# Minibinder substitutions against a sigma factor 70 region 4 protein

The target is an RNA polymerase sigma factor 70 region 4 type 2 domain-containing protein from Eubacteriales.

Target sequence: MGRKMNMIDFTESFFNDDYSAMDGFDREKAKQKALEAVVPLIMDNELSRKQSICLRYKYINNKNQTEIAKILKLSQPTVSRHISAAKDIMNNSLKYCYIALSTAIDEYERLGDSH

Starting binder: QRRRRRRDDDDDEEDERLKLLAMVFAMYADDGDDVDEDDLDILHLLAPRLKQSGNDDLYARLRAAAARLRRRIRAAQ

In silico complex, binder last:
């Protein structure tokens, strides 16, 4: 007998918070916890301070690049370069982290599932 | 101590980490070519915690980003 499909459990969990105790939800919580730990480390160790600040203004505070440039007293092209470079660094680092996490979780579940 | 006694440092740090992870997924919602259903899975994990932590504005933006991402995934299929 196979396990439930994680996508079905994930969808139900998105619309219904009562699914937090399901097996599929536990593996997704492990992914979330691991990513929560690694994102600040990447930002602290791989991004410059201005790259990090520009990303936060854009995606947390919903500022456009012209607004960010005014706030930080930088040119808009400088802000654009910071954001582009920061996005590349974050994307490259997180892709490998996500692959490693998914692979480790899948292997752990395979060993426990059939044996 | 200058800080209010209602929250300790661990709660503030956890909230910051949640915001940063939500930022990453808002960033991915803007990209077109590399997104898939695993990206939606991560957004789904964040939504309840953002709502619980009182980050209502970020929660609303993350929901909108998830809807855009789902449409882009469907269009890529």
């Amino acid at each position: 007998m196979g396990r439930k499909m994680n996508m079905i459990d994930f969808t139900e969990s998105f619309f219904n918070d009562d699914y937090s105790a399901m097996d599929g939800f536990d593996r997704e919580k492990a992914k979330q916890k691991a990513l929560e730990a690694v994102v600040p480390l990447i930002m602290d160790n791989e991004l410059s301070r201005k790259q990090s600040i520009c990303l936060r203004y854009k995606y947390i505070n919903n500022k456009n690049q012209t607004e960010i440039a005014k706030i930080l007293k930088l040119s808009q092209p400088t802000v654009s370069r910071h954001i582009s470079a920061a996005k590349d660094i974050m994307n490259n680092s997180l892709k490998y982290c996500y692959i490693a996490l998914s692979t480790a979780i899948d292997e752990y579940e395979r060993l426990g599932d059939s044996h | 101590q200058r800080r209010r006694r209602r929250r300790d440092d661990d709660d503030d740090e956890e909230d910051e980490r949640l915001k940063l992870l939500a930022m990453v997924f808002a960033m991915y919602a803007d990209d077109g070519d590399d997104v898939d259903e695993d990206d939606l899975d991560i957004l789904h994990l964040l939504a309840p915690r953002l709502k619980q932590s009182g980050n209502d504005d970020l929660y609303a933006r993350l929901r909108a980003a998830a809807a855009r991402l789902r449409r882009r995934i469907r269009a890529a299929q």

All structures and effects on binding described here are computed, and none is measured by experiment.

## Contacts from helices 2 and 3

Round 1 puts glutamate in place of Asp38 and asparagine in place of Asp41, both in binder helix 2. Asp38 packs on target Tyr98, while Asp41 sits near the like-charged target Glu28. The modelled interface improves, and this design becomes the incumbent. Glu38 forms salt bridges with target Arg27 and Lys31, despite lying near Glu28, and Asn41 hydrogen-bonds to Glu28. Longer reach and relief of repulsion may both help.

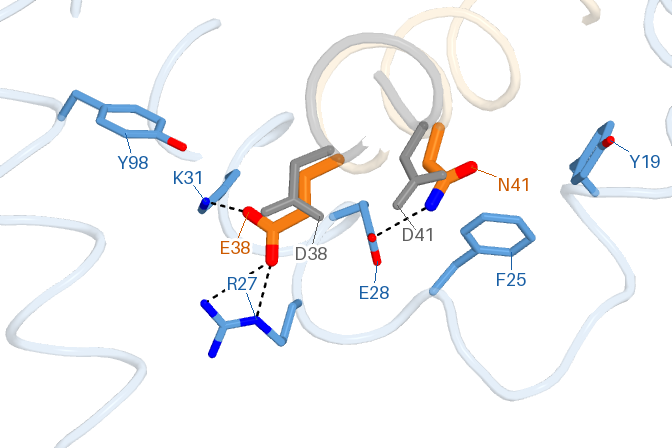
Glu38 and Asn41 (orange) replace the overlaid aspartates (gray), with target residues including Arg27, Glu28, Lys31 and Tyr98 in blue. In every panel, a dashed line is a polar contact in that particular model; the discussion ignores those that don't recur across predictions.

Round 2 tries arginine in place of Glu38, the partner of target Arg27 and Lys31. The substitution is predicted to weaken binding. Arg38 lies against target Tyr98 and the salt bridges are gone, probably because a positive side chain is unwelcome beside two basic residues.

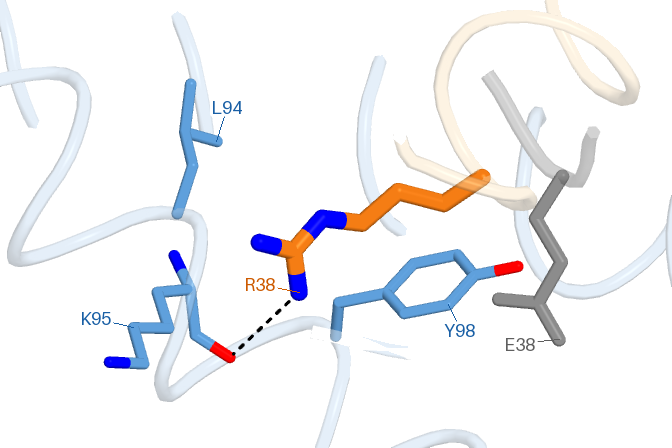
Arginine in place of Glu38, with the old binder overlaid, near target Leu94, Lys95 and Tyr98.

In round 3, tyrosine goes in place of Arg61 in helix 3, which hydrogen-bonds to target Asn62 and the backbone of target Tyr59. The modelled interface deteriorates. The new ring packs on target Tyr59, displacing or at least ending binder Asp30's packing there, and arginine's hydrogen bonds vanish. This site seems to reward a flexible hydrogen-bond donor more than a ring.

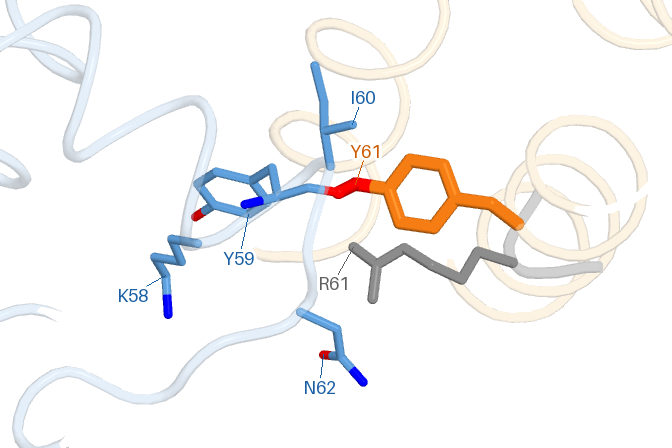
Tyrosine in place of Arg61, beside target Lys58, Tyr59, Ile60 and Asn62.

## The helix 1 face and its surroundings

Round 4 combines phenylalanine in place of Tyr28, which only grazes target Asn91 and Leu94, with tryptophan in place of Leu43, a helix 2 residue without a lasting target contact. The pair is predicted to be neutral, so the incumbent stays. Phe28 packs on Asn91 and Leu94, while Trp43 finds no partner. The added packing may be offset by the lost contacts of binder Leu21 with target Glu36 and binder Asp30 with target Tyr59.

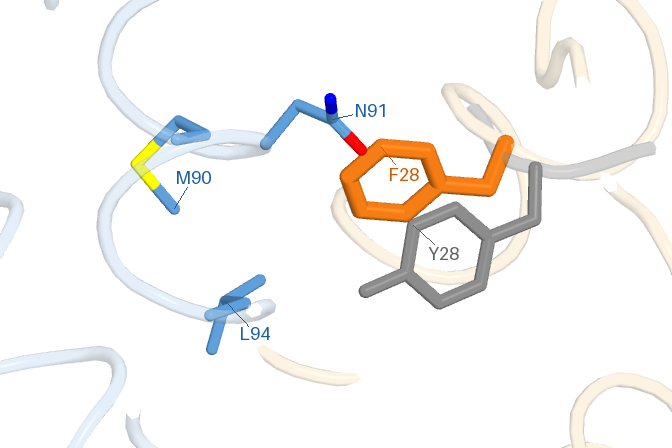
Phenylalanine in place of Tyr28, next to target Met90, Asn91 and Leu94.

Round 5 brings tyrosine in place of Met27 and leucine in place of Arg70. Met27 nestles among target Leu55, Tyr59, Lys87 and Met90, whereas Arg70, in helix 3, has no regular partner on the target. The modelled interface deteriorates sharply, and the binder can no longer be placed reliably. A rigid ring may not fit where methionine bends, although Leu70 could share the blame.

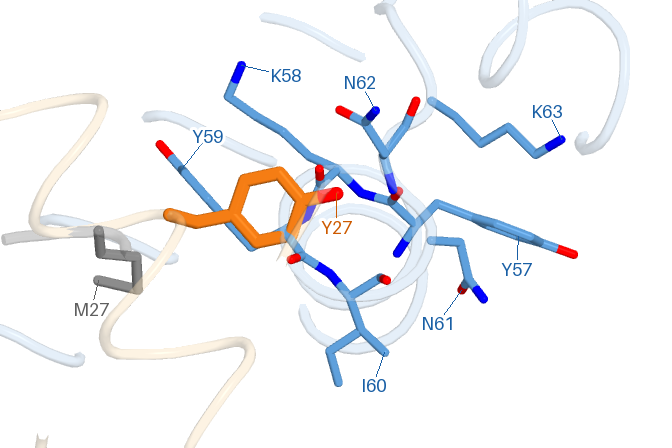
Tyrosine in place of Met27, laid onto the earlier pose, with target residues Tyr57 to Lys63.

Round 6 has tyrosine in place of Leu20, histidine in place of Leu21 and valine in place of His44. Leu20 rests on target Pro40 and Met43, Leu21 on target Leu35 and Glu36, and His44 on target Phe14. Predicted binding weakens greatly, and the complex has no trustworthy arrangement. Larger or more polar side chains at the leucine sites plausibly spoil a close hydrophobic fit, but the effects cannot be separated.

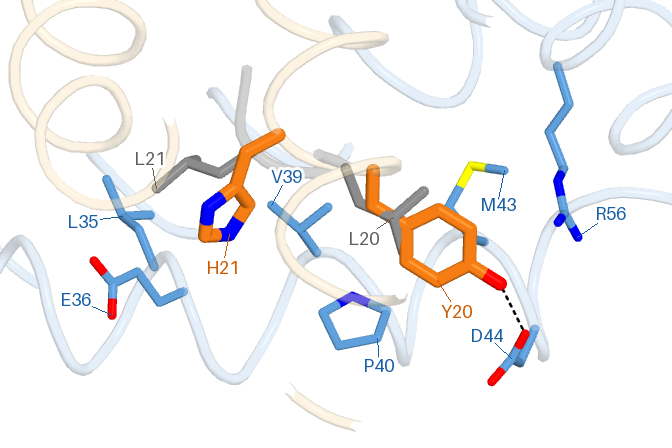
Tyrosine and histidine in place of Leu20 and Leu21, near target Leu35, Glu36, Val39, Pro40 and Met43.

Round 7 uses glutamine in place of both Arg17 and Arg49, and alanine in place of Leu58. Arg17 packs on target Glu36 and Pro40, Arg49 forms a salt bridge with Glu36, and Leu58 brushes target Tyr59. The set is predicted to be strongly deleterious. Gln17 and Ala58 lose touch with the target, Gln49 merely packs on Glu36, and the binder shifts, trading several contacts for others. Removing the positive charge around Glu36 may release an anchor.

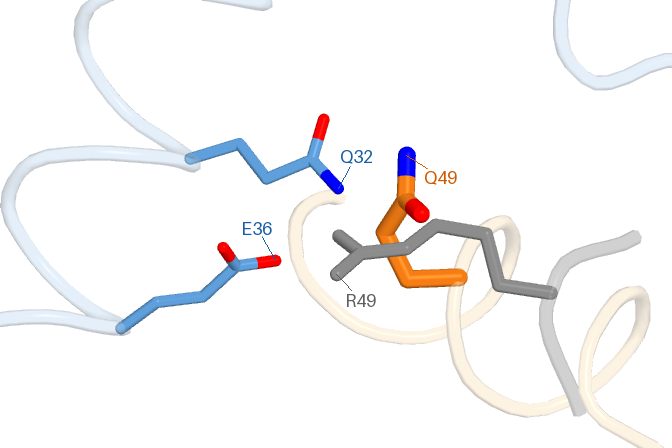
Glutamine in place of Arg49, facing target Gln32 and Glu36.

Round 8 introduces glycine in place of Lys19, tryptophan in place of Leu43 and serine in place of Ala47. Of these, only Lys19 keeps a target contact, against Ile60. The modelled interface deteriorates markedly. Gly19 scarcely reaches Ile60, and the other new residues stay clear of the target. Binder Asp30 also loses target Tyr59, and binder Glu38 loses its bridge to target Arg27. Since round 4 tolerates Trp43, suspicion falls on glycine, which removes packing and tends to destabilize helices, though Ser47 may contribute.

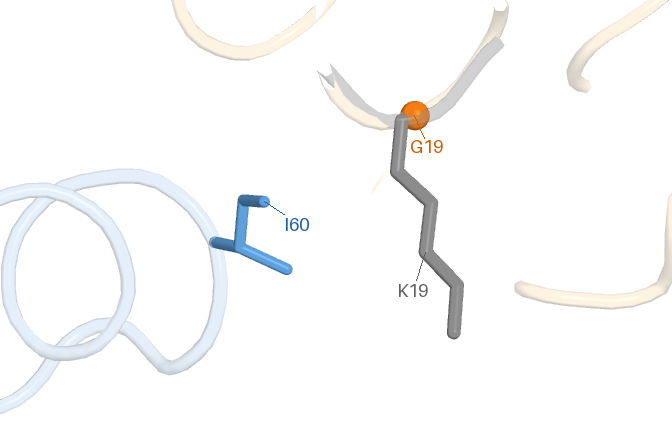
Glycine in place of Lys19, opposite target Ile60.

## The loop and the start of helix 2

Round 9 tests isoleucine in place of Asp33, a residue in the loop after helix 1 with no persistent target contact. The substitution is predicted to be beneficial and is carried forward. Ile33 only skims target Asn91, but binder Asp39 gains a salt bridge with target Lys31 and packing on target Tyr98, and binder Asp31 now packs on target Lys87. The benefit may be indirect, with one less charge letting this acidic loop settle differently.

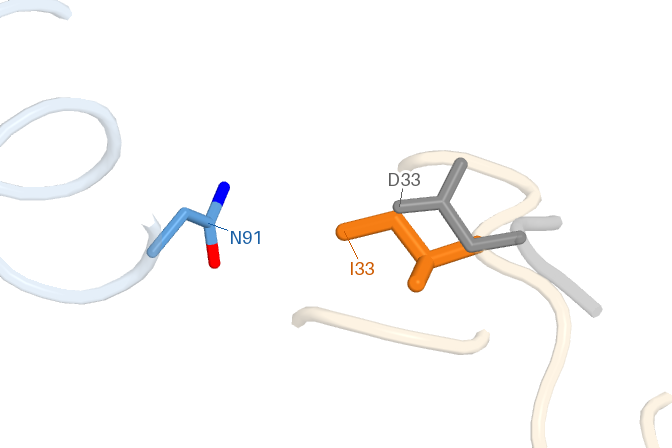
Isoleucine in place of Asp33, near target Asn91.

Round 10 sets leucine in place of Val35, another loop residue that does not engage the target. The prediction is weaker binding. Leu35 makes no lasting contact either, so its own contacts do not explain the result. Binder Asp39 does lose its packing on target Tyr98, which hints at a change in loop shape.

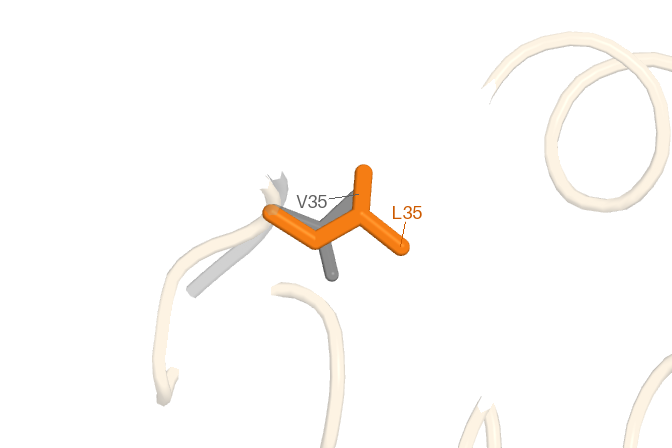
Leucine in place of Val35, with no target residue close enough to draw.

Round 11 puts aspartate in place of Glu38, which packs on target Arg27, Glu28 and Lys31 and pairs with both basic residues. The modelled interface deteriorates. Asp38 keeps the Arg27 bridge and remains near Glu28, but gives up the Lys31 bridge and the packing. With the charge unchanged and binder Asn41 still present, glutamate's extra length appears to matter in its own right.

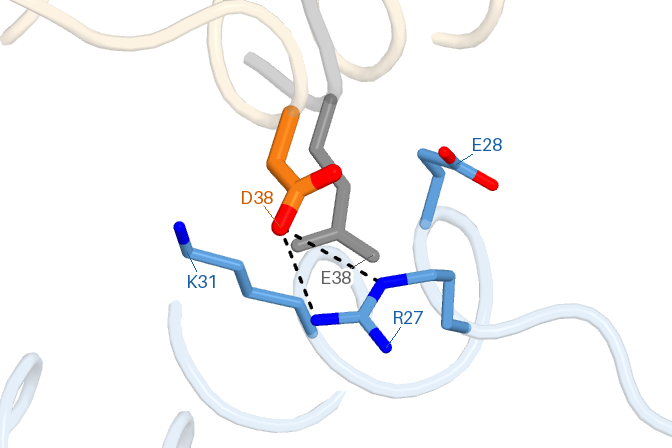
Aspartate in place of Glu38, beside target Arg27, Glu28 and Lys31.

## Across helices 1 and 2

Round 12 joins alanine in place of Val24, tyrosine in place of His44 and isoleucine in place of Ala47. Val24 packs on target Val39 and Leu94, while the other two have no steady partners in the incumbent. Together they are predicted to be deleterious. Ala24 retains only a faint touch on Leu94, Tyr44 reaches target Phe10 and Phe14, and Ile47 stays unengaged. Peripheral aromatic packing may be too little to make up for a gap in the hydrophobic centre.

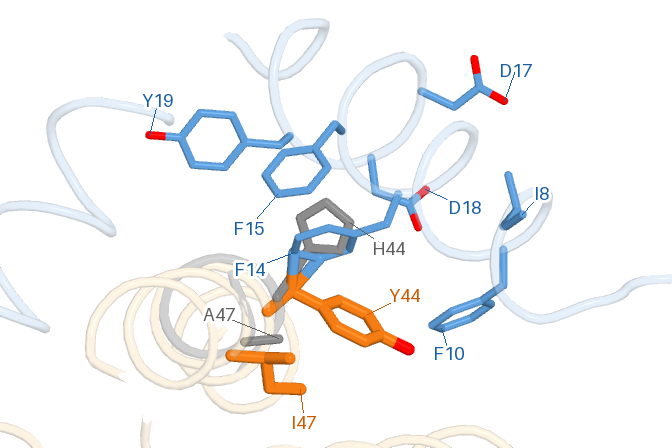
Tyrosine and isoleucine in place of His44 and Ala47, with target residues including Phe10, Phe14 and Phe15.

Round 13 takes histidine in place of Met27, proline in place of Ile42 and tyrosine in place of His44. Met27 occupies its pocket by target Leu55 and Met90, Ile42 lies on target Glu28, Lys31 and Gln32, and His44 is unpartnered. Predicted binding falls steeply. His27 hydrogen-bonds to target Asn91 but leaves Leu55 and Met90. Pro42 keeps isoleucine's partners and adds target Leu35, and Tyr44 meets target Phe14, yet binder Glu38 loses its packing and its bridge to target Arg27. A poorly filled pocket and a helix distorted by proline are both plausible causes.

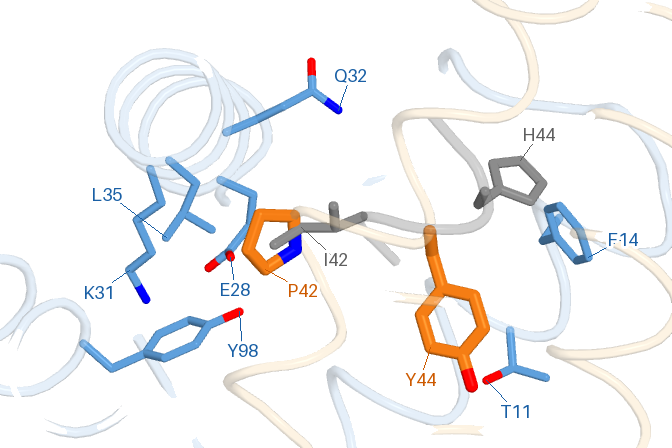
Proline and tyrosine in place of Ile42 and His44, near target Phe14, Glu28, Lys31, Gln32 and Leu35.

Round 14 makes a single substitution, leucine in place of Met27, which touches target Leu55, Tyr59, Lys87 and Met90. The modelled interface deteriorates. Leu27 holds Leu55 and Lys87 but misses Tyr59 and Met90. Hydrophobicity alone seems insufficient, and a need for methionine's long, unbranched shape would also fit the tyrosine and histidine results.

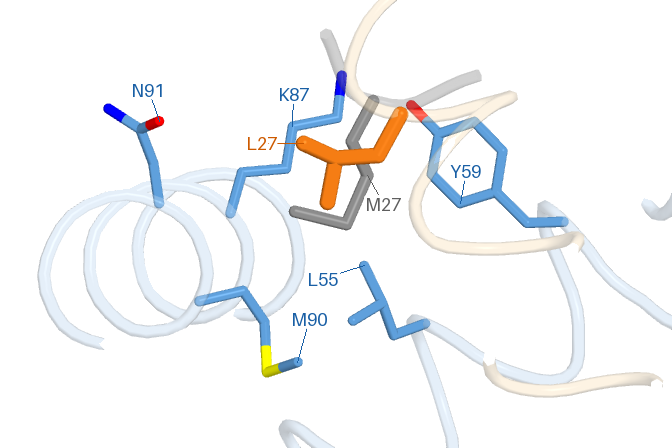
Leucine in place of Met27, among target Leu55, Tyr59, Lys87, Met90 and Asn91.

Round 15 pairs glutamate in place of Asp30 with methionine in place of Leu45. Asp30 packs on and hydrogen-bonds to target Tyr59 and forms a salt bridge with target Lys87, while Leu45 rests on target Glu28 and Gln32. Predicted binding is essentially unchanged, and neither substitution is kept here. Glu30 preserves the old contacts and adds a bridge to target Lys58, but Met45 and binder Leu46 both lose Gln32. The gain and losses may cancel.

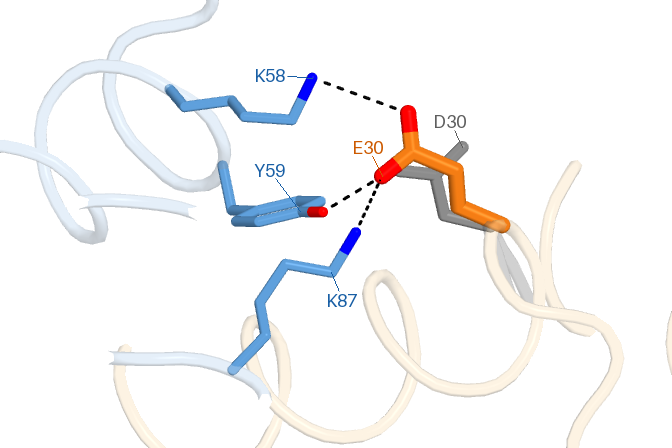
Glutamate in place of Asp30, alongside target Lys58, Tyr59 and Lys87.

Round 16 again puts glutamate in place of Asp30 (by target Tyr59 and Lys87) and methionine in place of Leu45 (by target Glu28 and Gln32). It adds alanine in place of the binder's own Tyr59, a helix 3 residue with no sustained target contact. The combination is predicted to strengthen binding and becomes the incumbent. Glu30 again reaches target Lys58, Met45 contacts its partners only lightly, and binder Asp36 gains a bridge to target Lys31. Ala59 is the sole difference from round 15, so it appears to tip the balance in this background. It does not engage the target, and may act through the binder's internal packing.

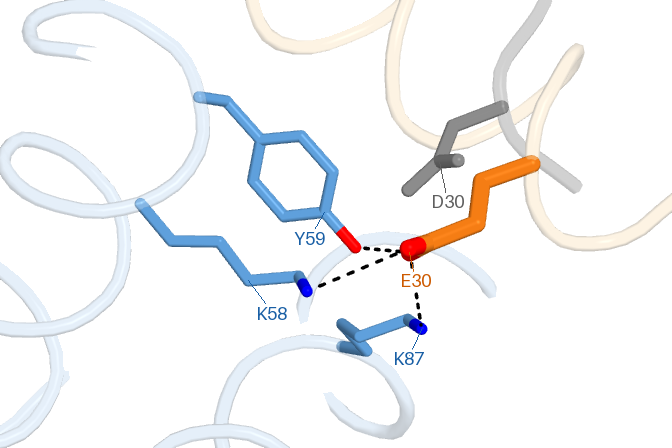
Glutamate in place of Asp30 in this variant, with target Lys58, Tyr59 and Lys87.

## What the target wants from a binder

The round 16 design is the best overall, with a confidently modelled interface that is predicted to be far better than the starting one. It carries Glu30, Ile33, Glu38, Asn41, Met45 and Ala59.

Final binder: QRRRRRRDDDDDEEDERLKLLAMVFAMYAEDGIDVDEEDLNILHMLAPRLKQSGNDDLAARLRAAAARLRRRIRAAQ

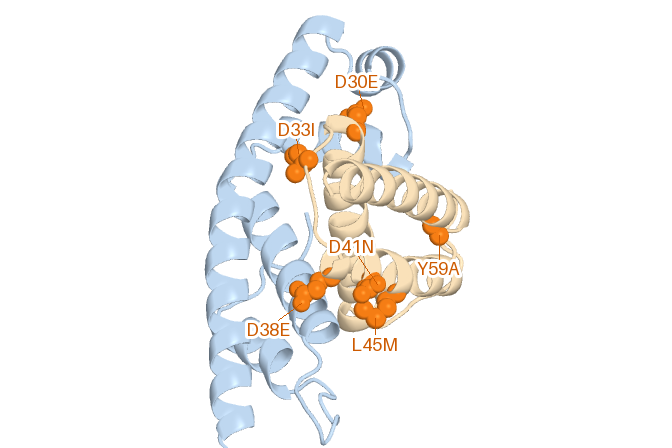
The final complex, with the target pale blue, the binder pale orange and the substituted side chains as orange spheres.

The predictions favor a hydrophobic helix 1 face, with binder Leu20, Leu21, Met23, Val24 and Met27 covering target Leu35, Val39, Pro40, Met43, Leu55, Tyr59, Met90 and Leu94. Methionine is preferred at 27, where leucine alone is already a step down.

Around that centre, they favor complementary polar groups. Binder Glu38 reaches target Arg27 and Lys31, acids at binder 30 and 31 meet target Lys87, and neutral Asn41 suits target Glu28. Binder Arg17 and Arg49 attend target Glu36, and binder Arg61 hydrogen-bonds beside target Asn62. Ile33 and Ala59 show that positions with little or no contact can also matter.

The models argue against a shorter or positive side chain at binder 38, tyrosine at 61 and leucine at 35. On the less certain evidence of combined substitutions, they also disfavor rings at 20, 21 or 27, alanine at 24, glycine or proline within the contacting helices, and loss of the arginines facing target Glu36.